# Side-chain changes in a nanobody against Rv2034

The target was the HTH-type transcriptional regulator Rv2034 from Mycobacterium tuberculosis.

Target sequence: MSTYRSPDRAWQALADGTRRAIVERLAHGPLAVGELARDLPVSRPAVSQHLKVLKTARLVCDRPAGTRRVYQLDPTGLAALRTDLDRFWTRALTGYAQLIDSEGDDT

Starting nanobody, numbered sequentially along the chain: QVQLVETGGGLVQPGGSLRLSCTASGFTVSDSFMHWVRQAPGKGLEWLSGIFPVLGMTFYADSVKGRFTISRDNAKNTLYLQMNSLQPDDTAVYFCAKNKGDFPDPLKLYWGQGTQVTVSS

A model of the two together, with the target as the first chain:
Amino acid sequence: MSTYRSPDRAWQALADGTRRAIVERLAHGPLAVGELARDLPVSRPAVSQHLKVLKTARLVCDRPAGTRRVYQLDPTGLAALRTDLDRFWTRALTGYAQLIDSEGDDT
Amino acid sequence: QVQLVETGGGLVQPGGSLRLSCTASGFTVSDSFMHWVRQAPGKGLEWLSGIFPVLGMTFYADSVKGRFTISRDNAKNTLYLQMNSLQPDDTAVYFCAKNKGDFPDPLKLYWGQGTQVTVSS
């Protein structure tokens, strides 16, 4: 993809179907790795790996809860992603419109 | 085969409202990165809004924030744009667009045919 940069890491974290499913589950409240793995067709180690990717992308965060660690959505990272997308798409699409006027529509 | 058909355009007075619909076939709207884009007469394309599969997260250009609302109806496989407080400079052809893949790349879009919105007293 010709537009990959530092901000694109967050978008790539959401390009994976399992990571999207994890985010959807966390929308209903904090969950531990075992709880997430129970409902997903992946192993606990795979869920942990996906959570590391999401945490690095600032889309989830974790905290201790007794003897276990729970994960939840990171509202600050999601808000930052929204802001970055608005600017990125506006600029990129303006350049694309100039090219499309000379190439015709892709419909 | 991906198809996008926009409807709901028309003539409206300043301050008025319209709801545009984009009926999709060949794919599932709720699994896709979907957008609304417009082109005013003699101008380039302007991205307005997007809705993404994860959490149904919505995004808006500053020019329409607070006035336009993107939504979808999964049962009808249809994308909507509710447009309120319309002004003459909202006059444009409005397009529905879908990203071709699982990444929201603005250069990789399927486009509908567009629907004309005219705001005039």

All structures and binding changes described here were computed predictions, not laboratory measurements.

## Position 55 in CDR2

With L55I engineered into the starting binder, the target was predicted to find it a looser partner. Isoleucine moves leucine's branch closer to the backbone, but neither design could be placed reliably on the target, so contacts could not explain the loss. Leu55 stayed.

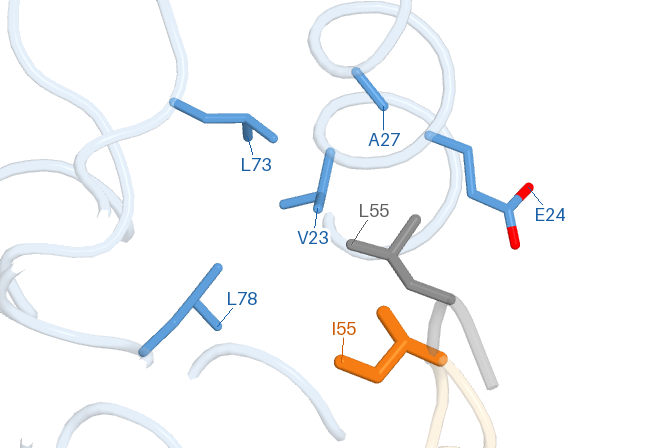
L55I, with the old side chain in gray, the new one in orange, and target Val23, Glu24, Ala27, Leu73 and Leu78 in blue. Throughout, dashed lines are the polar contacts of just the one model drawn; the text follows the consensus of the predictions, so the two can differ.

## Along the CDR3 loop

The predicted binding outcome for P104G+L107G, compared with the starting design, was a gain. The binder now took up a defined pose, with Gly104 grazing target Trp11 and Gly107 grazing target Tyr96. With so little direct contact, the glycines may have helped by freeing the loop or removing obstructing bulk. Neither could be credited alone, and both were carried forward.

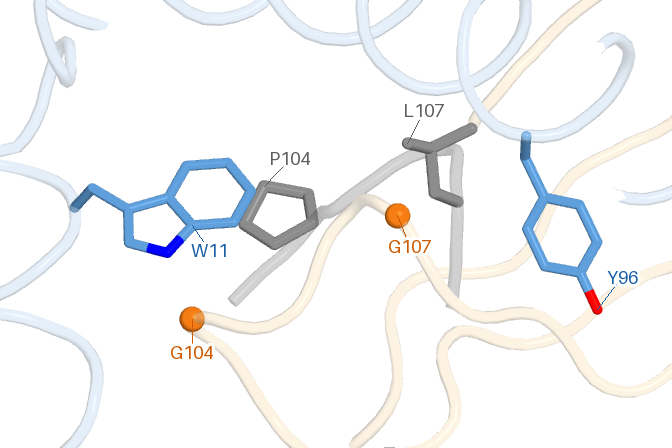
P104G+L107G near target Trp11 and Tyr96, with the old binder laid onto the new pose.

The D102P variant probably bound about as well as the best design so far, according to the prediction. Neither aspartate nor proline at this binder position kept a lasting contact with the target. New contacts elsewhere, including binder Pro53 against target Arg20, brought no net benefit, and the mutation was dropped.

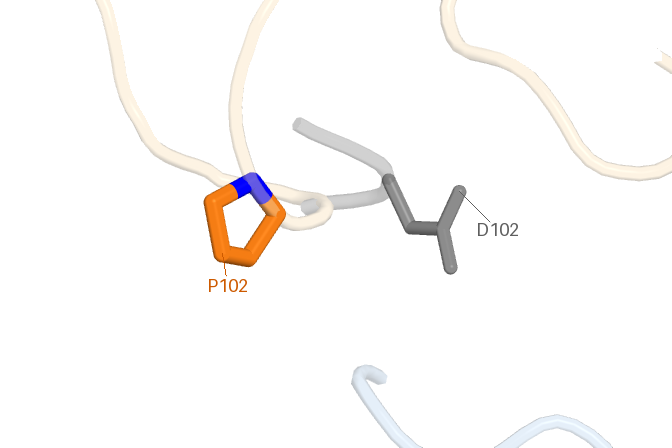
D102P, with the old binder laid onto the new pose and no target residue close enough to draw.

Given K100E, the binder was expected to be an essentially unchanged partner. Neither Lys100 nor Glu100 engaged the target steadily, which may be why reversing the charge mattered little. The pose shifted, with binder His35 trading target Trp89 for Phe88, among other exchanges. Lys100 was retained.

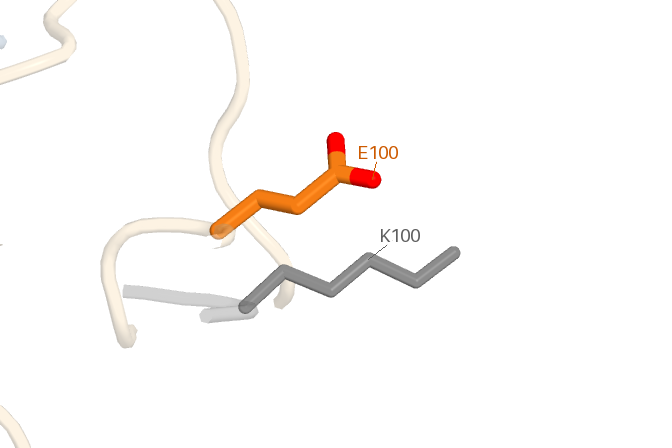
K100E, with no target residue close enough to draw.

For P106I, the computed outcome against the best design so far was a wash. Binder Pro106 had rested on target Phe88, and isoleucine reached Trp11 as well. However, the pose moved, and binder Leu109 left target Tyr96 while new polar contacts formed elsewhere. These changes may have cancelled out, and Pro106 remained.

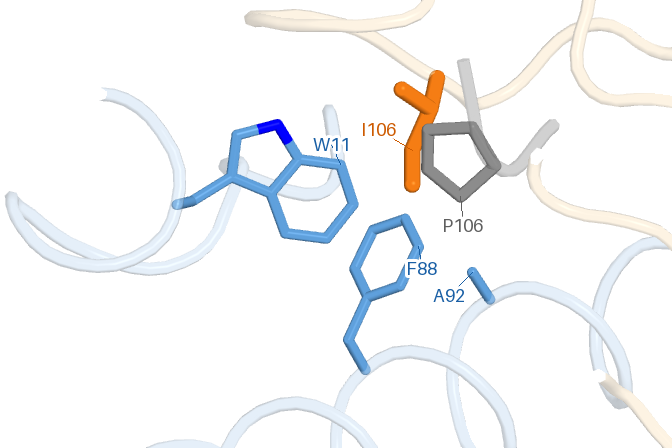
P106I with target Trp11, Phe88 and Ala92.

The F103P variant probably bound worse, as modelled. Binder Phe103 had lain against target Leu14, Ala15 and Arg20, whereas proline reached only Arg20. Binder Trp47 and Phe59 also lost their packing against target Trp89 and Arg82, respectively. Proline was plausibly too short or too constrained to cover the nonpolar Leu14 and Ala15 patch, and it was not kept.

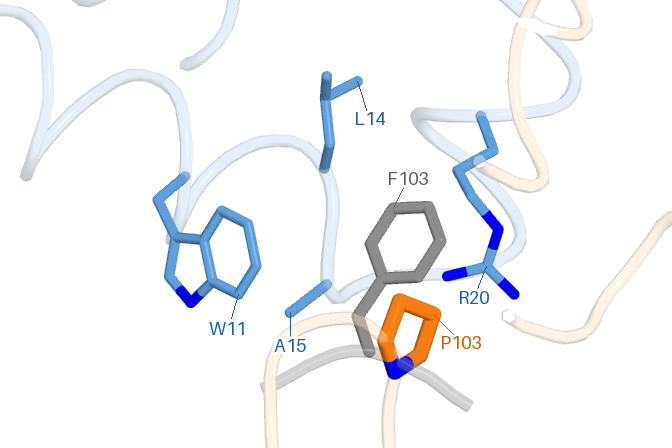
F103P with target Trp11, Leu14, Ala15 and Arg20.

With P106L built in, the target was predicted to find the binder neither tighter nor looser. Leucine exchanged proline's contact with target Phe88 for Trp11 and Trp89, while binder Phe33 came away from Trp89. As with isoleucine, a larger hydrophobic side chain seemed to redistribute packing without improving it, and the mutation was set aside.

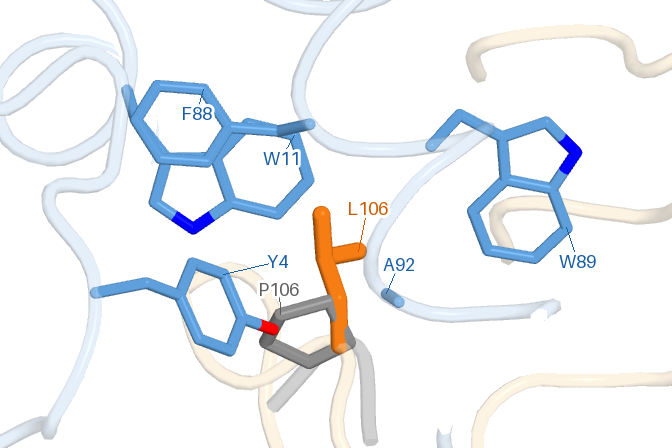
P106L with target Tyr4, Trp11, Phe88, Trp89 and Ala92.

## Facing the target helix from Arg82 to Tyr96

The predicted outcome for F59N+L109I, relative to the best design so far, was a loss. In CDR2, Phe59 had spread across target Arg82, Leu85, Asp86 and Trp89, but asparagine offered only a hydrogen bond to Asp86. In CDR3, Ile109 preserved leucine's contact with target Tyr96. Replacing a broad ring with a small polar group was the likelier cause, although the mutations were not tested separately. Both were discarded.

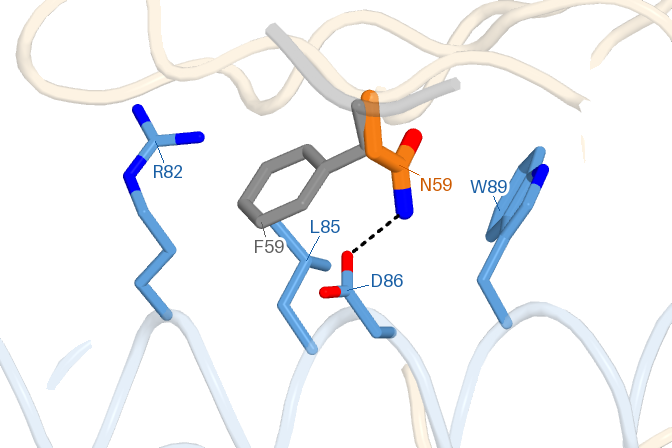
F59N with target Arg82, Leu85, Asp86 and Trp89.

The H35F+P106M variant was predicted to bind about equally well. In CDR1, Phe35 kept histidine's contact with target Trp89 and added Leu93. Binder Met106 kept target Phe88, added Trp89 and Tyr96, and hydrogen-bonded to Tyr96 through its backbone. Meanwhile, binder Val54 and Leu55 lost packing against target Leu14 and Glu24, respectively, perhaps offsetting the additions. Neither mutation was carried forward.

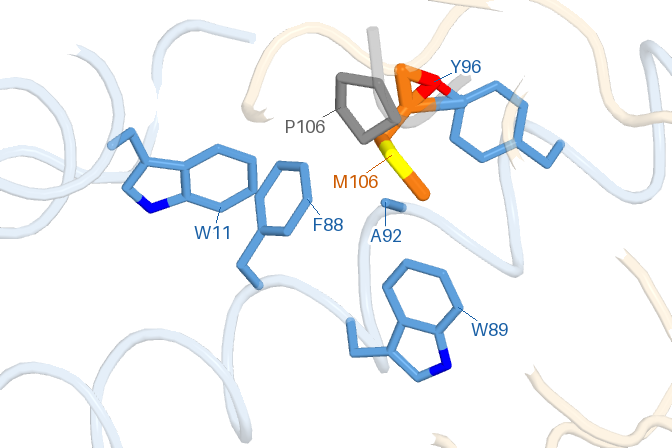
P106M with target Trp11, Phe88, Trp89, Ala92 and Tyr96.

## Around target Leu14, Arg20 and Glu24

With F103I engineered into CDR3, the target was expected to find the binder a tighter partner. Isoleucine held on to target Leu14 and Ala15 and gave up Arg20, the reverse of what proline had done. This suggested that covering the nonpolar patch mattered more here than reaching the arginine, though the contacts did not explain why isoleucine beat phenylalanine. F103I joined the two glycines in the best design so far.

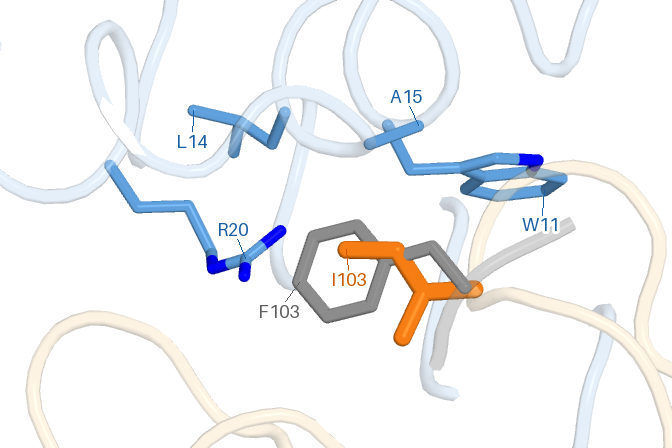
F103I with target Trp11, Leu14, Ala15 and Arg20.

Against that updated design, the computed binding outcome for V54H was a large loss. Val54 in CDR2 had nestled against target Leu14 and Arg20, and with histidine the binder no longer had a dependable pose. A larger, more polar ring may have fitted poorly in a space suited to a compact hydrophobic group. Val54 stayed.

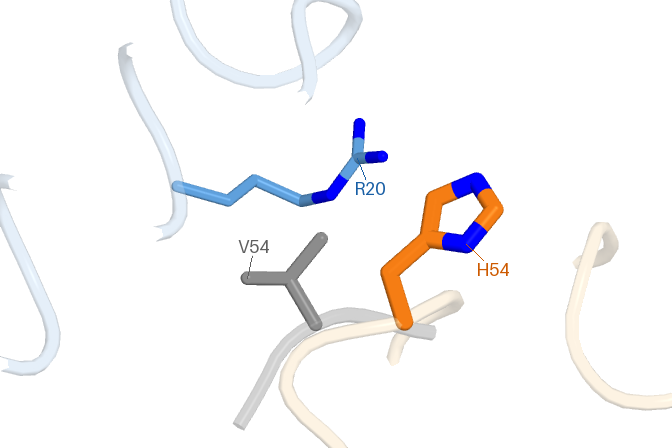
V54H near target Arg20, with the old binder laid onto the new pose.

The L55G variant probably bound far worse, going by the prediction. Binder Leu55 had contacted target Val23, Glu24 and Leu78, with a hydrogen bond from its backbone to Glu24. Glycine removed the side chain, and the binder's placement became uncertain. Together with the earlier loss for isoleucine, this suggested that the site needed leucine's shape as well as its hydrophobicity. Leu55 was kept.

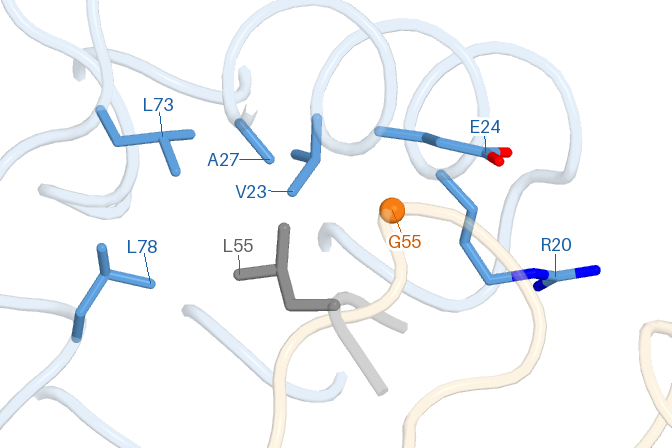
L55G with target Arg20, Val23, Glu24, Ala27, Leu73 and Leu78.

Once D102W was introduced, the binder was modelled as a tighter partner. Its Asp102 had only brushed target Ala15, whereas tryptophan lay against Leu14, Ala15 and Arg20 and hydrogen-bonded to the backbone of Trp11. Binder Ile103 left target Ala15 and picked up Phe88, and a salt bridge between binder Asp31 and target Arg20 was lost.

Tryptophan combines a broad nonpolar face with a hydrogen-bond donor. Neither aspartate nor proline offers that combination, which may explain why only tryptophan improved this position. D102W was carried forward.

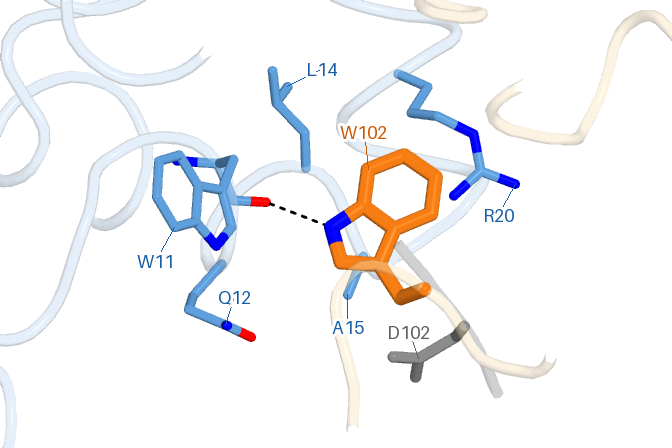
D102W with target Trp11, Gln12, Leu14, Ala15 and Arg20.

## Around target Phe88, Trp89 and Tyr96

For I103P+L109F, the predicted outcome against the best design so far was a loss. Binder Ile103 had bridged target Trp11 and Phe88, but proline retained only Trp11. Binder Phe109 exchanged leucine's contact with target Tyr96 for Trp89, Leu93 and Leu99. The pose shifted, and binder Phe59 lost target Trp89. Either mutation could have been responsible, and neither was adopted.

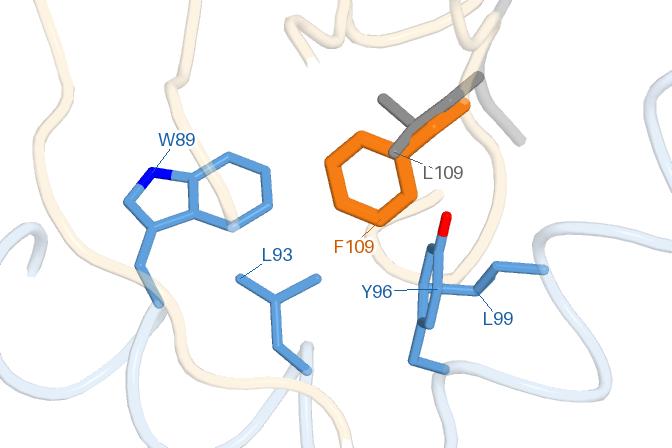
L109F with target Trp89, Leu93, Tyr96 and Leu99.

The F59M+L109F variant probably bound worse, as computed. Binder Met59 maintained the ring's contacts with target Arg82, Leu85 and Trp89 but missed Asp86. Binder Phe109 again abandoned target Tyr96, this time for Ala92 and Leu93, and the pose again moved. That recurrence cast suspicion on L109F, although it was never tested alone. Phe59 and Leu109 remained.

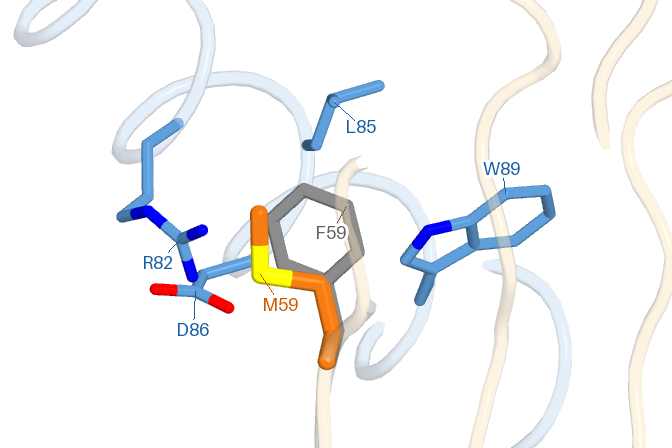
F59M with target Arg82, Leu85, Asp86 and Trp89.

## The interface as a whole

The best design overall carried D102W+F103I+P104G+L107G, all in CDR3. It was predicted to bind far better than the starting nanobody, with moderate confidence in the modelled interface.

Final sequence: QVQLVETGGGLVQPGGSLRLSCTASGFTVSDSFMHWVRQAPGKGLEWLSGIFPVLGMTFYADSVKGRFTISRDNAKNTLYLQMNSLQPDDTAVYFCAKNKGWIGDPGKLYWGQGTQVTVSS

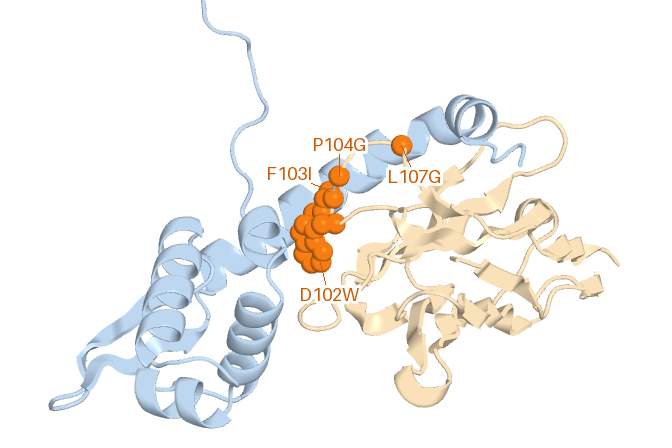
The final complex, with the target in pale blue, the binder in pale orange, and the side chains that differ from the start as orange spheres.

The predictions favored a largely hydrophobic binder surface laid across the target's helices. In CDR2, that meant compact Val54 against target Leu14, Arg20 and Val23, Leu55 against target Val23, Glu24 and Leu78, and aromatic Phe59 along the helix from Arg82 to Trp89. Binder Phe33, His35 and Trp47 also gathered around target Trp89, while binder Leu109 and Trp111 met target Tyr96.

In CDR3, the predictions favored a large aromatic hydrogen-bond donor at position 102, a branched aliphatic side chain at 103, and the glycine pair at 104 and 107. Reversing the charge at 100 or adding hydrophobic bulk at 106 brought no predicted benefit. The changes to avoid were histidine at 54, glycine or isoleucine at 55, and proline at 103. Less certainly, because they were tried only in pairs, the predictions also argued against removing the ring at 59 or adding one at 109.